Antibody Fv variants against a RidA family protein

The target is a RidA family protein from Alphaproteobacteria: MATKKPTRQFIQLSEGELNYAMSRAVVQGDWCFVSGTMGYDYKKQELPESAAQQAMNTFTNIRQALDAAGFELGHTVRVQYTVSDRKYVKEVLPIIKAHFDKILPAATMVLAEMVDPKGKIEIEVTCFKGA

The starting Fv, numbered sequentially along each chain, is: VH: EVQLVQSGAEVKKPGSSVKVSCKASGYTFNKHTISWVRQAPGQGLEWMGEIVPIFDTAYYAQKFQGRVTITADESTSTAYMELSSLRSEDTAVYYCARGNMEFPGFAYWGQGTLVTVSS VL: NFMLTQPHSVSESPGKTVTISCTRSSGNIDANAVQWYQQRPGSAPTTVIYRFEYRESGVPDRFSGSIDSSSNSASLTISGLKTEDEADYYCQSTESRSYPKVFGGGTKLTVL

Folding the sequences together gives this model.
């Protein structure tokens, strides 16, 4: 029987996380909570126009946060998608399937505006490594 | 185009104060932070503190706590750093640098302001 | 409350490869984004690498950044070294739960 450590770890990958009183990800024991993530392209320093490209970038950014936390996408047990307009759902679903088809996390998808008005999809994941 | 333009060089006596300005342009001033970083002659970069305009709050490195005050004036898009009780060891180039909410680090730097403290 | 330790100087011949290390004294190197800055004499610093590995616009692809979790360090690697690469290089990171930004002590790169 493993004893869970009480230590909490905080992942910070940009300047704004602390400025908005948040972390990119928080690790508590076997759990990792990744903050809502958008599809910024960190190489080009932009948010691309298409929802499909934003979705692809979002998964890249989530994988980077999970890697920094010692987790991987396969540990995902819960996901929420926020999509800014119903018309983008058909565009992002194939990308979601490509990443989660064999992982099958519990999921919610809602329609809502994001704080960045150029955002078309935002994804947050909760991961668990325990058996 | 983002620009940070600092006030000119200053010569100060020990025990006095200096206030360096940093006028920002090319972006929405309150959407980003401004940090102050100094560099003594022949020495490395030293972070002094930052102003976070959206929270109207400044944060300081422990070394400078009590001697440095960082402020901002949104109406002029200008940040200020005031360092009090100056000593000869405070002779340095003082830089302002802009942080970014989405990207870590300081992508934009002011030209630097030389402050010389001499008796 | 942590330090970033860099070698004081490194030198290498044009065309060769140099690696500048940046070792974090406490906390995990991979938990906080690492940046690298270049500073030429008489000039303000400029960003070379941000968020561990991404090159700033206009930075040649012969510059690369990496991390090694086992040694708790980051590295800046410059291949195809050119005389214009002669400069001071600083790594930078932050605390996970507070605002202080920390620079490494800096490394003077000499191209012989």
């Amino acid at each position: 029987m493993a004893t869970k450590k009480p230590t909490r770890q905080f992942i910070q990958l940009s300047e704004g996380e602390l400025n908005y009183a948040m972390s990119r990800a928080v690790v508590q024991g076997d759990w990792c909570f990744v903050s809502g993530t958008m599809g910024y392209d960190y190489k080009k320093q932009e948010l691309p126009e298409s929802a499909a490209q934003q979705a692809m970038n979002t998964f890249t950014n989530i994988r980077q946060a999970l890697d920094a936390a010692g987790f991987e996408l396969g540990h995902t047990v819960r996901v929420q998608y926020t999509v800014s307009d119903r018309k983008y759902v058909k565009e992002v679903l194939p990308i979601i399937k490509a990443h989660f088809d064999k992982i099958l996390p519990a999921a919610t998808m809602v329609l809502a505006e994001m704080v960045d008005p150029k955002g078309k999809i935002e994804i947050e994941v909760t991961c668990f490594k325990g058996a | 185009e983002v620009q940070l333009v600092q006030s000119g060089a200053e010569v100060k006596k020990p025990g006095s104060s200096v206030k360096v300005s940093c006028k920002a342009s090319g972006y929405t001033f309150n959407k980003h932070t401004i940090s102050w970083v100094r560099q003594a002659p022949g020495q490395g970069l030293e972070w002094m503190g930052e102003i976070v305009p959206i929270f109207d709050t400044a944060y300081y490195a422990q070394k400078f706590q009590g001697r440095v005050t960082i402020t901002a004036d949104e109406s002029t898009s200008t940040a200020y750093m005031e360092l009090s009780s100056l000593r000869s060891e405070d002779t340095a180039v003082y830089y302002c640098a802009r942080g970014n909410m989405e990207f870590p680090g300081f992508a934009y730097w002011g030209q630097g302001t030389l402050v010389t403290v001499s008796s | 409350n942590f330090m970033l330790t860099q070698p004081h100087s490194v030198s290498e011949s044009p065309g060769k490869t140099v690696t500048i290390s940046c070792t974090r004294s406490s906390g995990n190197i991979d938990a906080n984004a690492v940046q690298w800055y270049q500073q030429r004499p008489g000039s303000a610093p400029t960003t070379v690498i941000y968020r561990f590995e991404y090159r700033e616009s206009g930075v040649p692809d012969r510059f690369s950044g990496s991390i090694d979790s086992s040694s708790n360090s980051a590295s800046l690697t410059i291949s195809g070294l050119k005389t214009e690469d002669e400069a001071d290089y600083y790594c930078q990171s932050t605390e996970s739960r507070s605002y202080p930004k920390v620079f490494g002590g800096g490394t003077k790169l000499t191209v012989l």

All structures and binding changes here come from a computational model, not from measurement.

What happens with light-chain D30K in CDR-L1 and Y99R in CDR-L3?

Prediction: Affinity increases greatly. Asp30 only grazes the target, whereas Lys30 forms a salt bridge with target Asp67 and hydrogen-bonds to its backbone. Arg99 keeps the tyrosine's contacts with target Leu18 and adds a hydrogen bond to Asn19. Either substitution could carry the gain, and this variant becomes the reference for further changes.

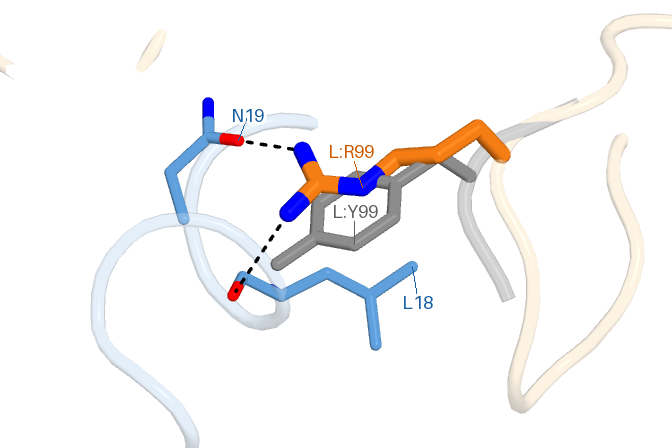
Light-chain Y99R beside target Leu18 and Asn19, with the old side chain gray, the new one orange and target residues blue. Throughout, dashed lines are the polar contacts of just the one model drawn; some don't hold up in repeat predictions, and the text doesn't count them.

What does light-chain E56S do in CDR-L2?

Prediction: Affinity is about the same. Serine loses the glutamate's hydrogen bond to target Gln45, which suggests that this bond contributes little. The reference stays.

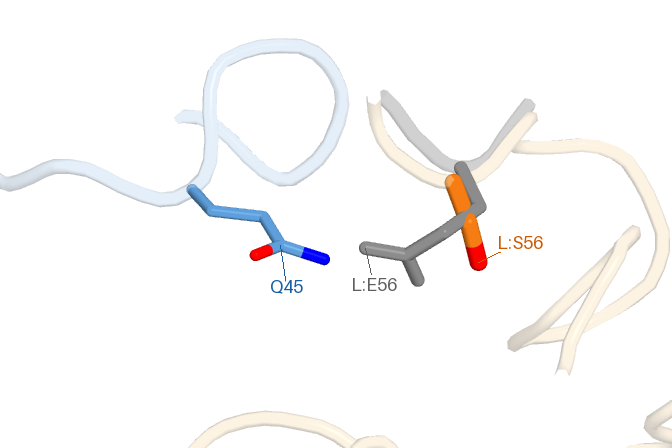
Light-chain E56S near target Gln45.

How about light-chain Y54I in CDR-L2 with S98L in CDR-L3?

Prediction: The effect is neutral, and neither is kept. Ile54 still lies against target Tyr42 and Lys43 but cannot hydrogen-bond to Gln64. Leu98 loses the serine's faint touch on target Leu18. Hydrogen bonds appear elsewhere as some heavy-chain packing disappears, perhaps balancing out.

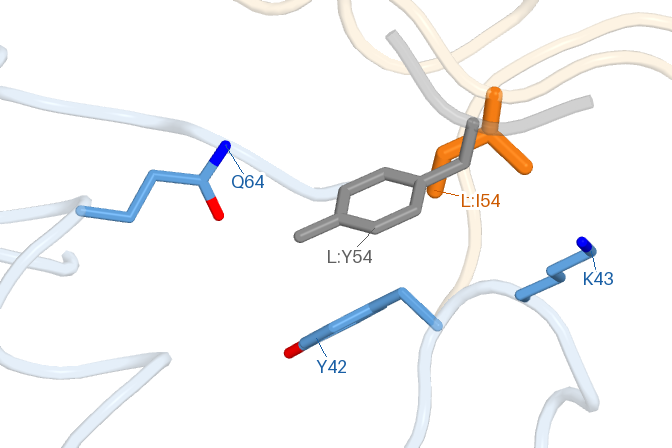
Light-chain Y54I with target Tyr42, Lys43 and Gln64.

What follows from light-chain Y50A in the framework and R97K in CDR-L3?

Prediction: Affinity hardly moves, so the reference stands. Ala50 gives up the tyrosine's packing and hydrogen bonds with target Tyr42 and Gln45, while Lys97 rests on target Phe10 as arginine did. The contacts do not explain why this loss is tolerated.

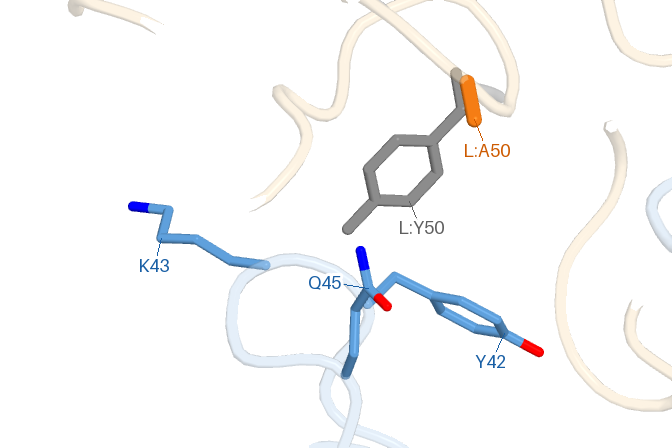
Light-chain Y50A with target Tyr42, Lys43 and Gln45.

How does light-chain A31F in CDR-L1 fare with F52M in CDR-L2?

Prediction: Binding is essentially unchanged. Phe31 retains the backbone-to-backbone hydrogen bond with target Gln12 and adds packing against Gln9 and Ile11. Met52, however, only brushes target Leu13, where phenylalanine packed. The changes may cancel or may both matter little, and neither is carried forward.

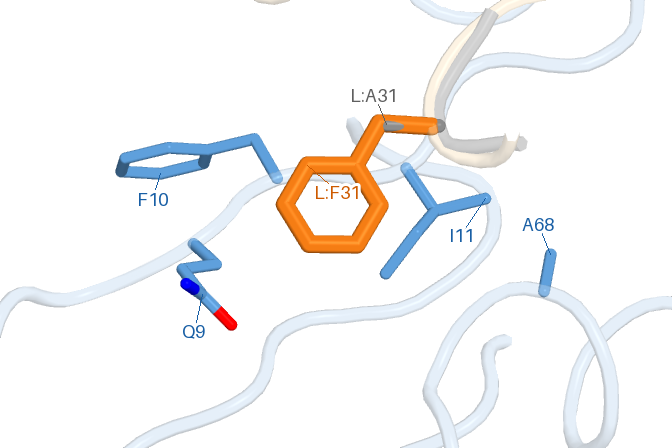
Light-chain A31F with target Gln9, Phe10, Ile11 and Ala68.

What about heavy-chain F55S in CDR-H2?

Prediction: The variant matches the reference, which stays. Serine loses the ring's contact with target Asn19 and Tyr20, so that packing appears dispensable.

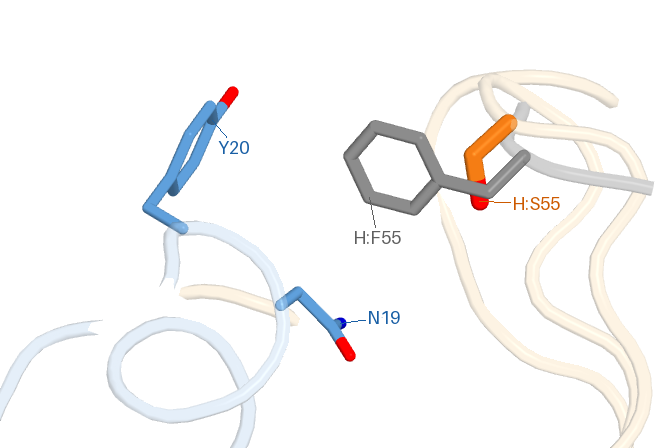
Heavy-chain F55S near target Asn19 and Tyr20.

What if heavy-chain E102D in CDR-H3 accompanies light-chain R97D in CDR-L3?

Prediction: There is no clear effect, and both are set aside. Glu102 leans on target Tyr40; Asp102 also reaches Tyr42 and hydrogen-bonds to Tyr40 and Gln45, but neighboring heavy-chain Phe103 loses packing. Asp97 still touches target Phe10, suggesting that this contact needs no particular charge.

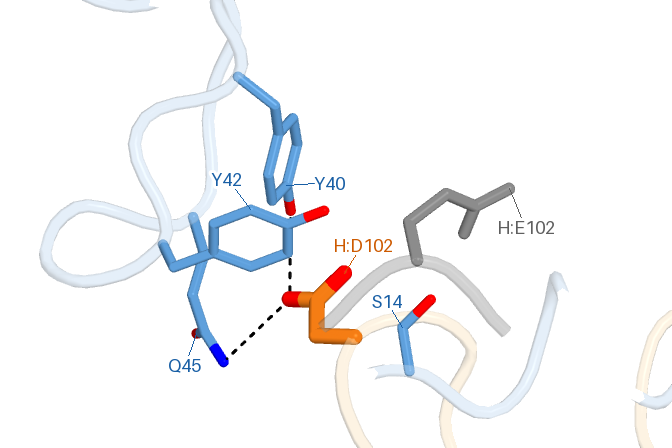
Heavy-chain E102D with target Ser14, Tyr40, Tyr42 and Gln45.

What comes of light-chain Y54F in CDR-L2 and T94S in CDR-L3?

Prediction: Affinity holds level, leaving the reference in place. Without the hydroxyl, Phe54 loses the bond to target Gln64 but keeps its packing on Tyr42 and Lys43, much as isoleucine did. Neither threonine nor serine at light-chain 94 makes a lasting target contact.

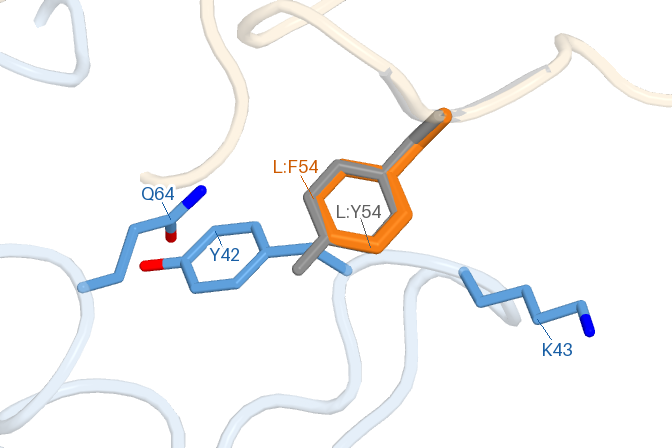
Light-chain Y54F with target Tyr42, Lys43 and Gln64.

How do heavy-chain G105A in CDR-H3 and light-chain S96K in CDR-L3 perform?

Prediction: The effect is negative, and both are dropped. Ser96 sits against target Phe10, hydrogen-bonds to its backbone and uses its own backbone to bond with Gln12. Lys96 merely grazes Gln12, perhaps because it is too long for this close approach. Ala105 loses the glycine's slight contact with target Glu15 and may share the blame.

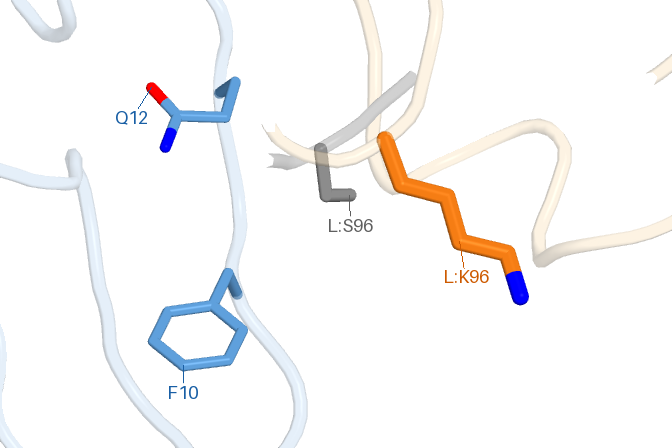
Light-chain S96K beside target Phe10 and Gln12.

What results from heavy-chain M101Q and E102F, side by side in CDR-H3?

Prediction: This variant is expected to bind more tightly and becomes the reference. Where glutamate packed only on target Tyr40, Phe102 spreads across Tyr40, Tyr42, Gln45 and Glu46. An aromatic ring plausibly suits the two tyrosines. Gln101 gives up the methionine's backbone bond to target Gly16 and its packing on Gly16, Asn19 and Tyr20. Nearby, heavy-chain Asn100 gains a hydrogen bond to target Gln45 while heavy-chain Phe103 loses its packing. The gain belongs to the pair, since neither substitution is tested alone.

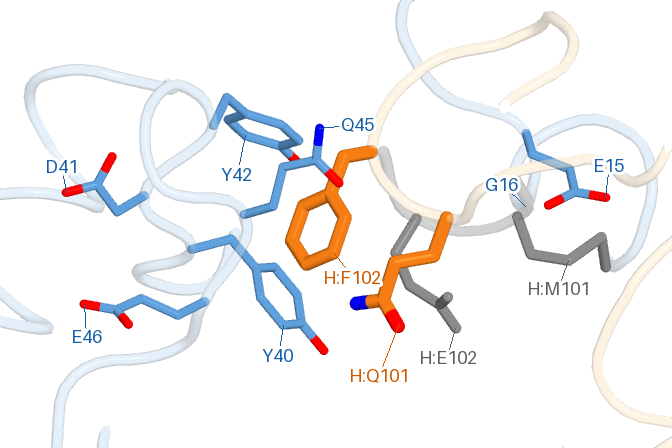
Heavy-chain E102F and M101Q with target residues including Gly16, Tyr40, Tyr42, Gln45 and Glu46.

What does light-chain Y50Q do in the framework?

Prediction: Affinity decreases, so Tyr50 stays. Glutamine loses the tyrosine's hydrogen bonds to target Gln45 and the backbone of Tyr42 and Lys43. Alanine also lost contact here without a penalty, but it came with R97K and the earlier CDR-H3. The value of Tyr50 may therefore depend on its surroundings.

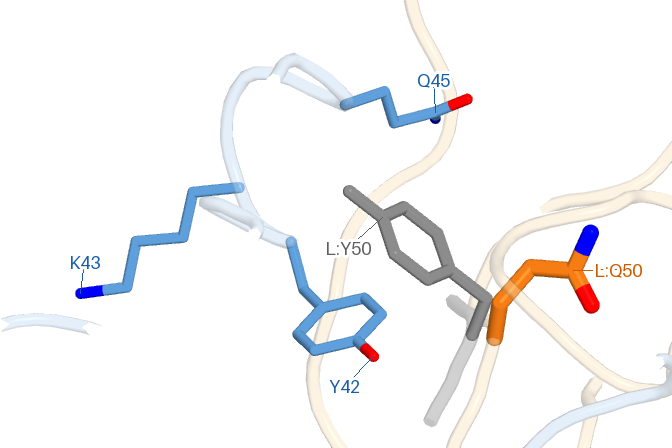
Light-chain Y50Q with target Tyr42, Lys43 and Gln45.

How does light-chain R51W fare in CDR-L2?

Prediction: The effect is strongly negative, and Arg51 remains. Tryptophan preserves packing on target Leu13 and Tyr42 and the bond to the Leu13 backbone, but loses the hydrogen bonds to Ser14 and Gln64. Light-chain Ala33 also loses its hold on target Gln12 and Leu13. The rigid ring probably cannot reproduce arginine's spread of hydrogen-bond donors and may disturb the adjacent loop.

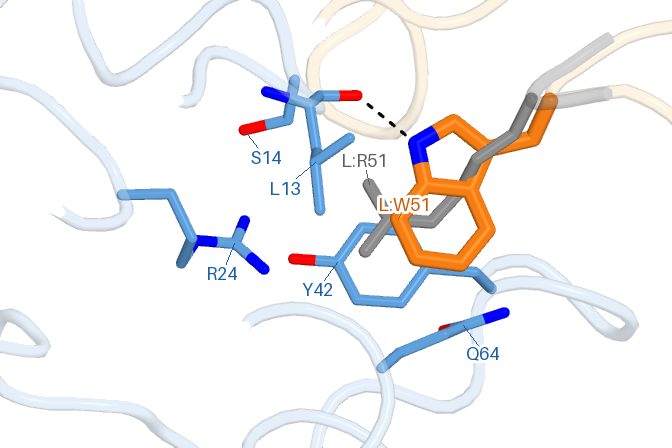
Light-chain R51W with target Leu13, Ser14, Arg24, Tyr42 and Gln64.

What about light-chain T94H in CDR-L3?

Prediction: Affinity increases, making this the new reference. Threonine has no stable target contact, while histidine hydrogen-bonds to target Gln12 and packs against Gln12 and Leu18. Heavy-chain Pro104 also picks up target Leu18, although a few contacts elsewhere lapse. The larger polar ring seems to span a gap that threonine and serine cannot.

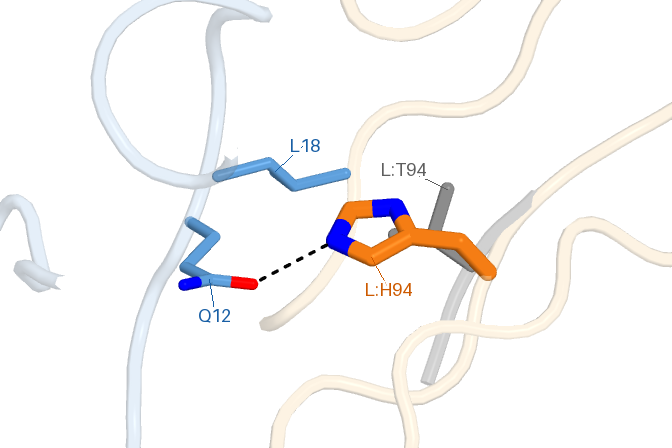
Light-chain T94H beside target Gln12 and Leu18.

What happens with heavy-chain F102P in CDR-H3?

Prediction: The variant is expected to bind far more weakly and is discarded. Pro102 keeps contact with target Tyr40 and gains a backbone bond to Ser14, but no longer covers Tyr42 and Gln45. Heavy-chain Phe103 takes up that patch without rescuing the result. Both the loss of the aromatic ring and proline's restriction of the backbone could contribute.

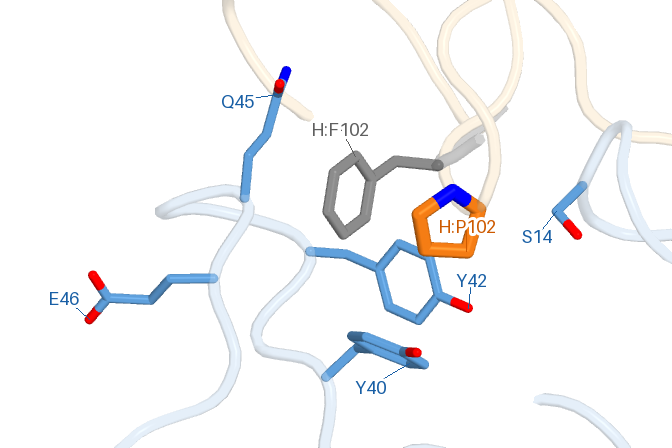
Heavy-chain F102P with target Ser14, Tyr40, Tyr42, Gln45 and Glu46.

What if light-chain R51L in CDR-L2 is paired with H94W in CDR-L3?

Prediction: Affinity decreases, and the reference stands. Leu51 packs on target Leu13, Tyr42 and Gln64 but cannot make arginine's hydrogen bonds. Trp94 keeps histidine's contacts and adds target Leu13. Together with R51W, this points to the lost arginine, though the pair does not isolate it.

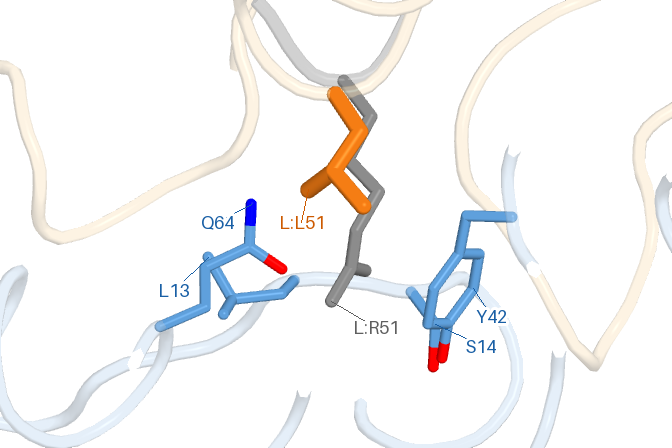
Light-chain R51L with target Leu13, Ser14, Tyr42 and Gln64.

What does heavy-chain T33V do in CDR-H1?

Prediction: The effect is neutral, and Thr33 is retained. Similarly sized valine lies against target Glu15 but lacks the hydroxyl for threonine's bonds to Glu15 and Asn19. Those bonds may offer little advantage over bonds to water.

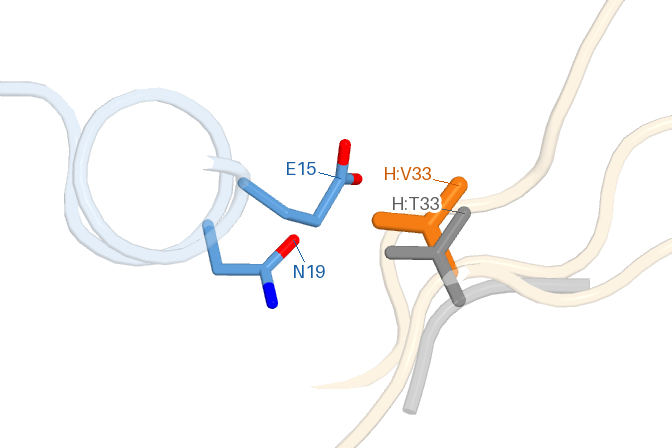
Heavy-chain T33V near target Glu15 and Asn19.

How do heavy-chain P104Y in CDR-H3 and light-chain N28W in CDR-L1 perform?

Prediction: Modelled binding is weaker, so neither is adopted. Tyr104 keeps proline's contacts with target Ser14 and Leu18 but trades Leu13 for Glu15. Trp28 replaces hydrogen bonds to target Gln9 and the Ala68 backbone with packing on Gln9, Ile11 and Ala69. Light-chain Ala33 and His94 both lose their bonds to target Gln12, suggesting that one or both bulky rings shift the fit.

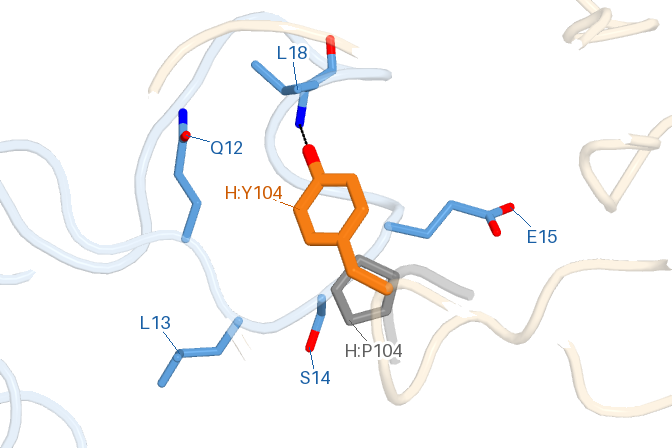
Heavy-chain P104Y with target Gln12, Leu13, Ser14, Glu15 and Leu18.

The best design overall carries heavy-chain M101Q and E102F with light-chain D30K, T94H and Y99R. It has a confidently modelled interface and is predicted to bind far more tightly than the start: VH: EVQLVQSGAEVKKPGSSVKVSCKASGYTFNKHTISWVRQAPGQGLEWMGEIVPIFDTAYYAQKFQGRVTITADESTSTAYMELSSLRSEDTAVYYCARGNQFFPGFAYWGQGTLVTVSS VL: NFMLTQPHSVSESPGKTVTISCTRSSGNIKANAVQWYQQRPGSAPTTVIYRFEYRESGVPDRFSGSIDSSSNSASLTISGLKTEDEADYYCQSHESRSRPKVFGGGTKLTVL

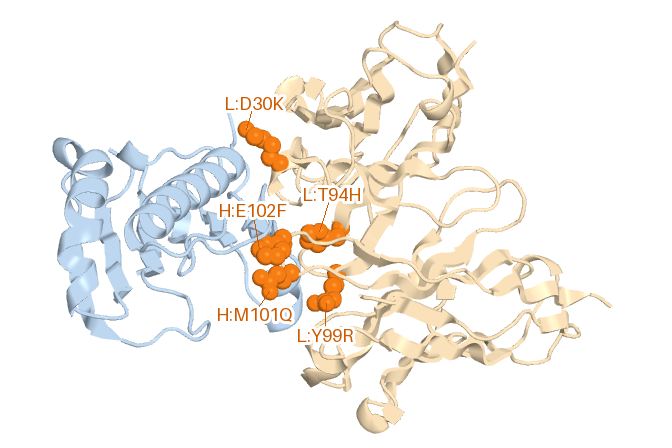
The final complex, with the target pale blue, the binder pale orange and side chains that differ from the start as orange spheres.

Against this target, the predictions favor an aromatic ring at heavy-chain 102 over target Tyr40, Tyr42 and Gln45, accompanied by light-chain Tyr50. They favor light-chain Arg51 for hydrogen bonding to target Gln64 and the Leu13 backbone, and light-chain His94 for reaching target Gln12 and Leu18. Long, positively charged side chains at light-chain 30 and 99, facing target Asp67 and Asn19 respectively, are favored as a pair.

Light-chain 54, 56 and 97 and heavy-chain 33 and 55 tolerate the substitutions tried. The predictions argue against proline at heavy-chain 102 and hydrophobic replacements for light-chain Arg51. Less certainly, because the evidence comes from pairs, they disfavor added bulk at light-chain 28 and 96 and heavy-chain 104 and 105, where compact residues appear to preserve the hydrogen bonds along the target strand around Gln12.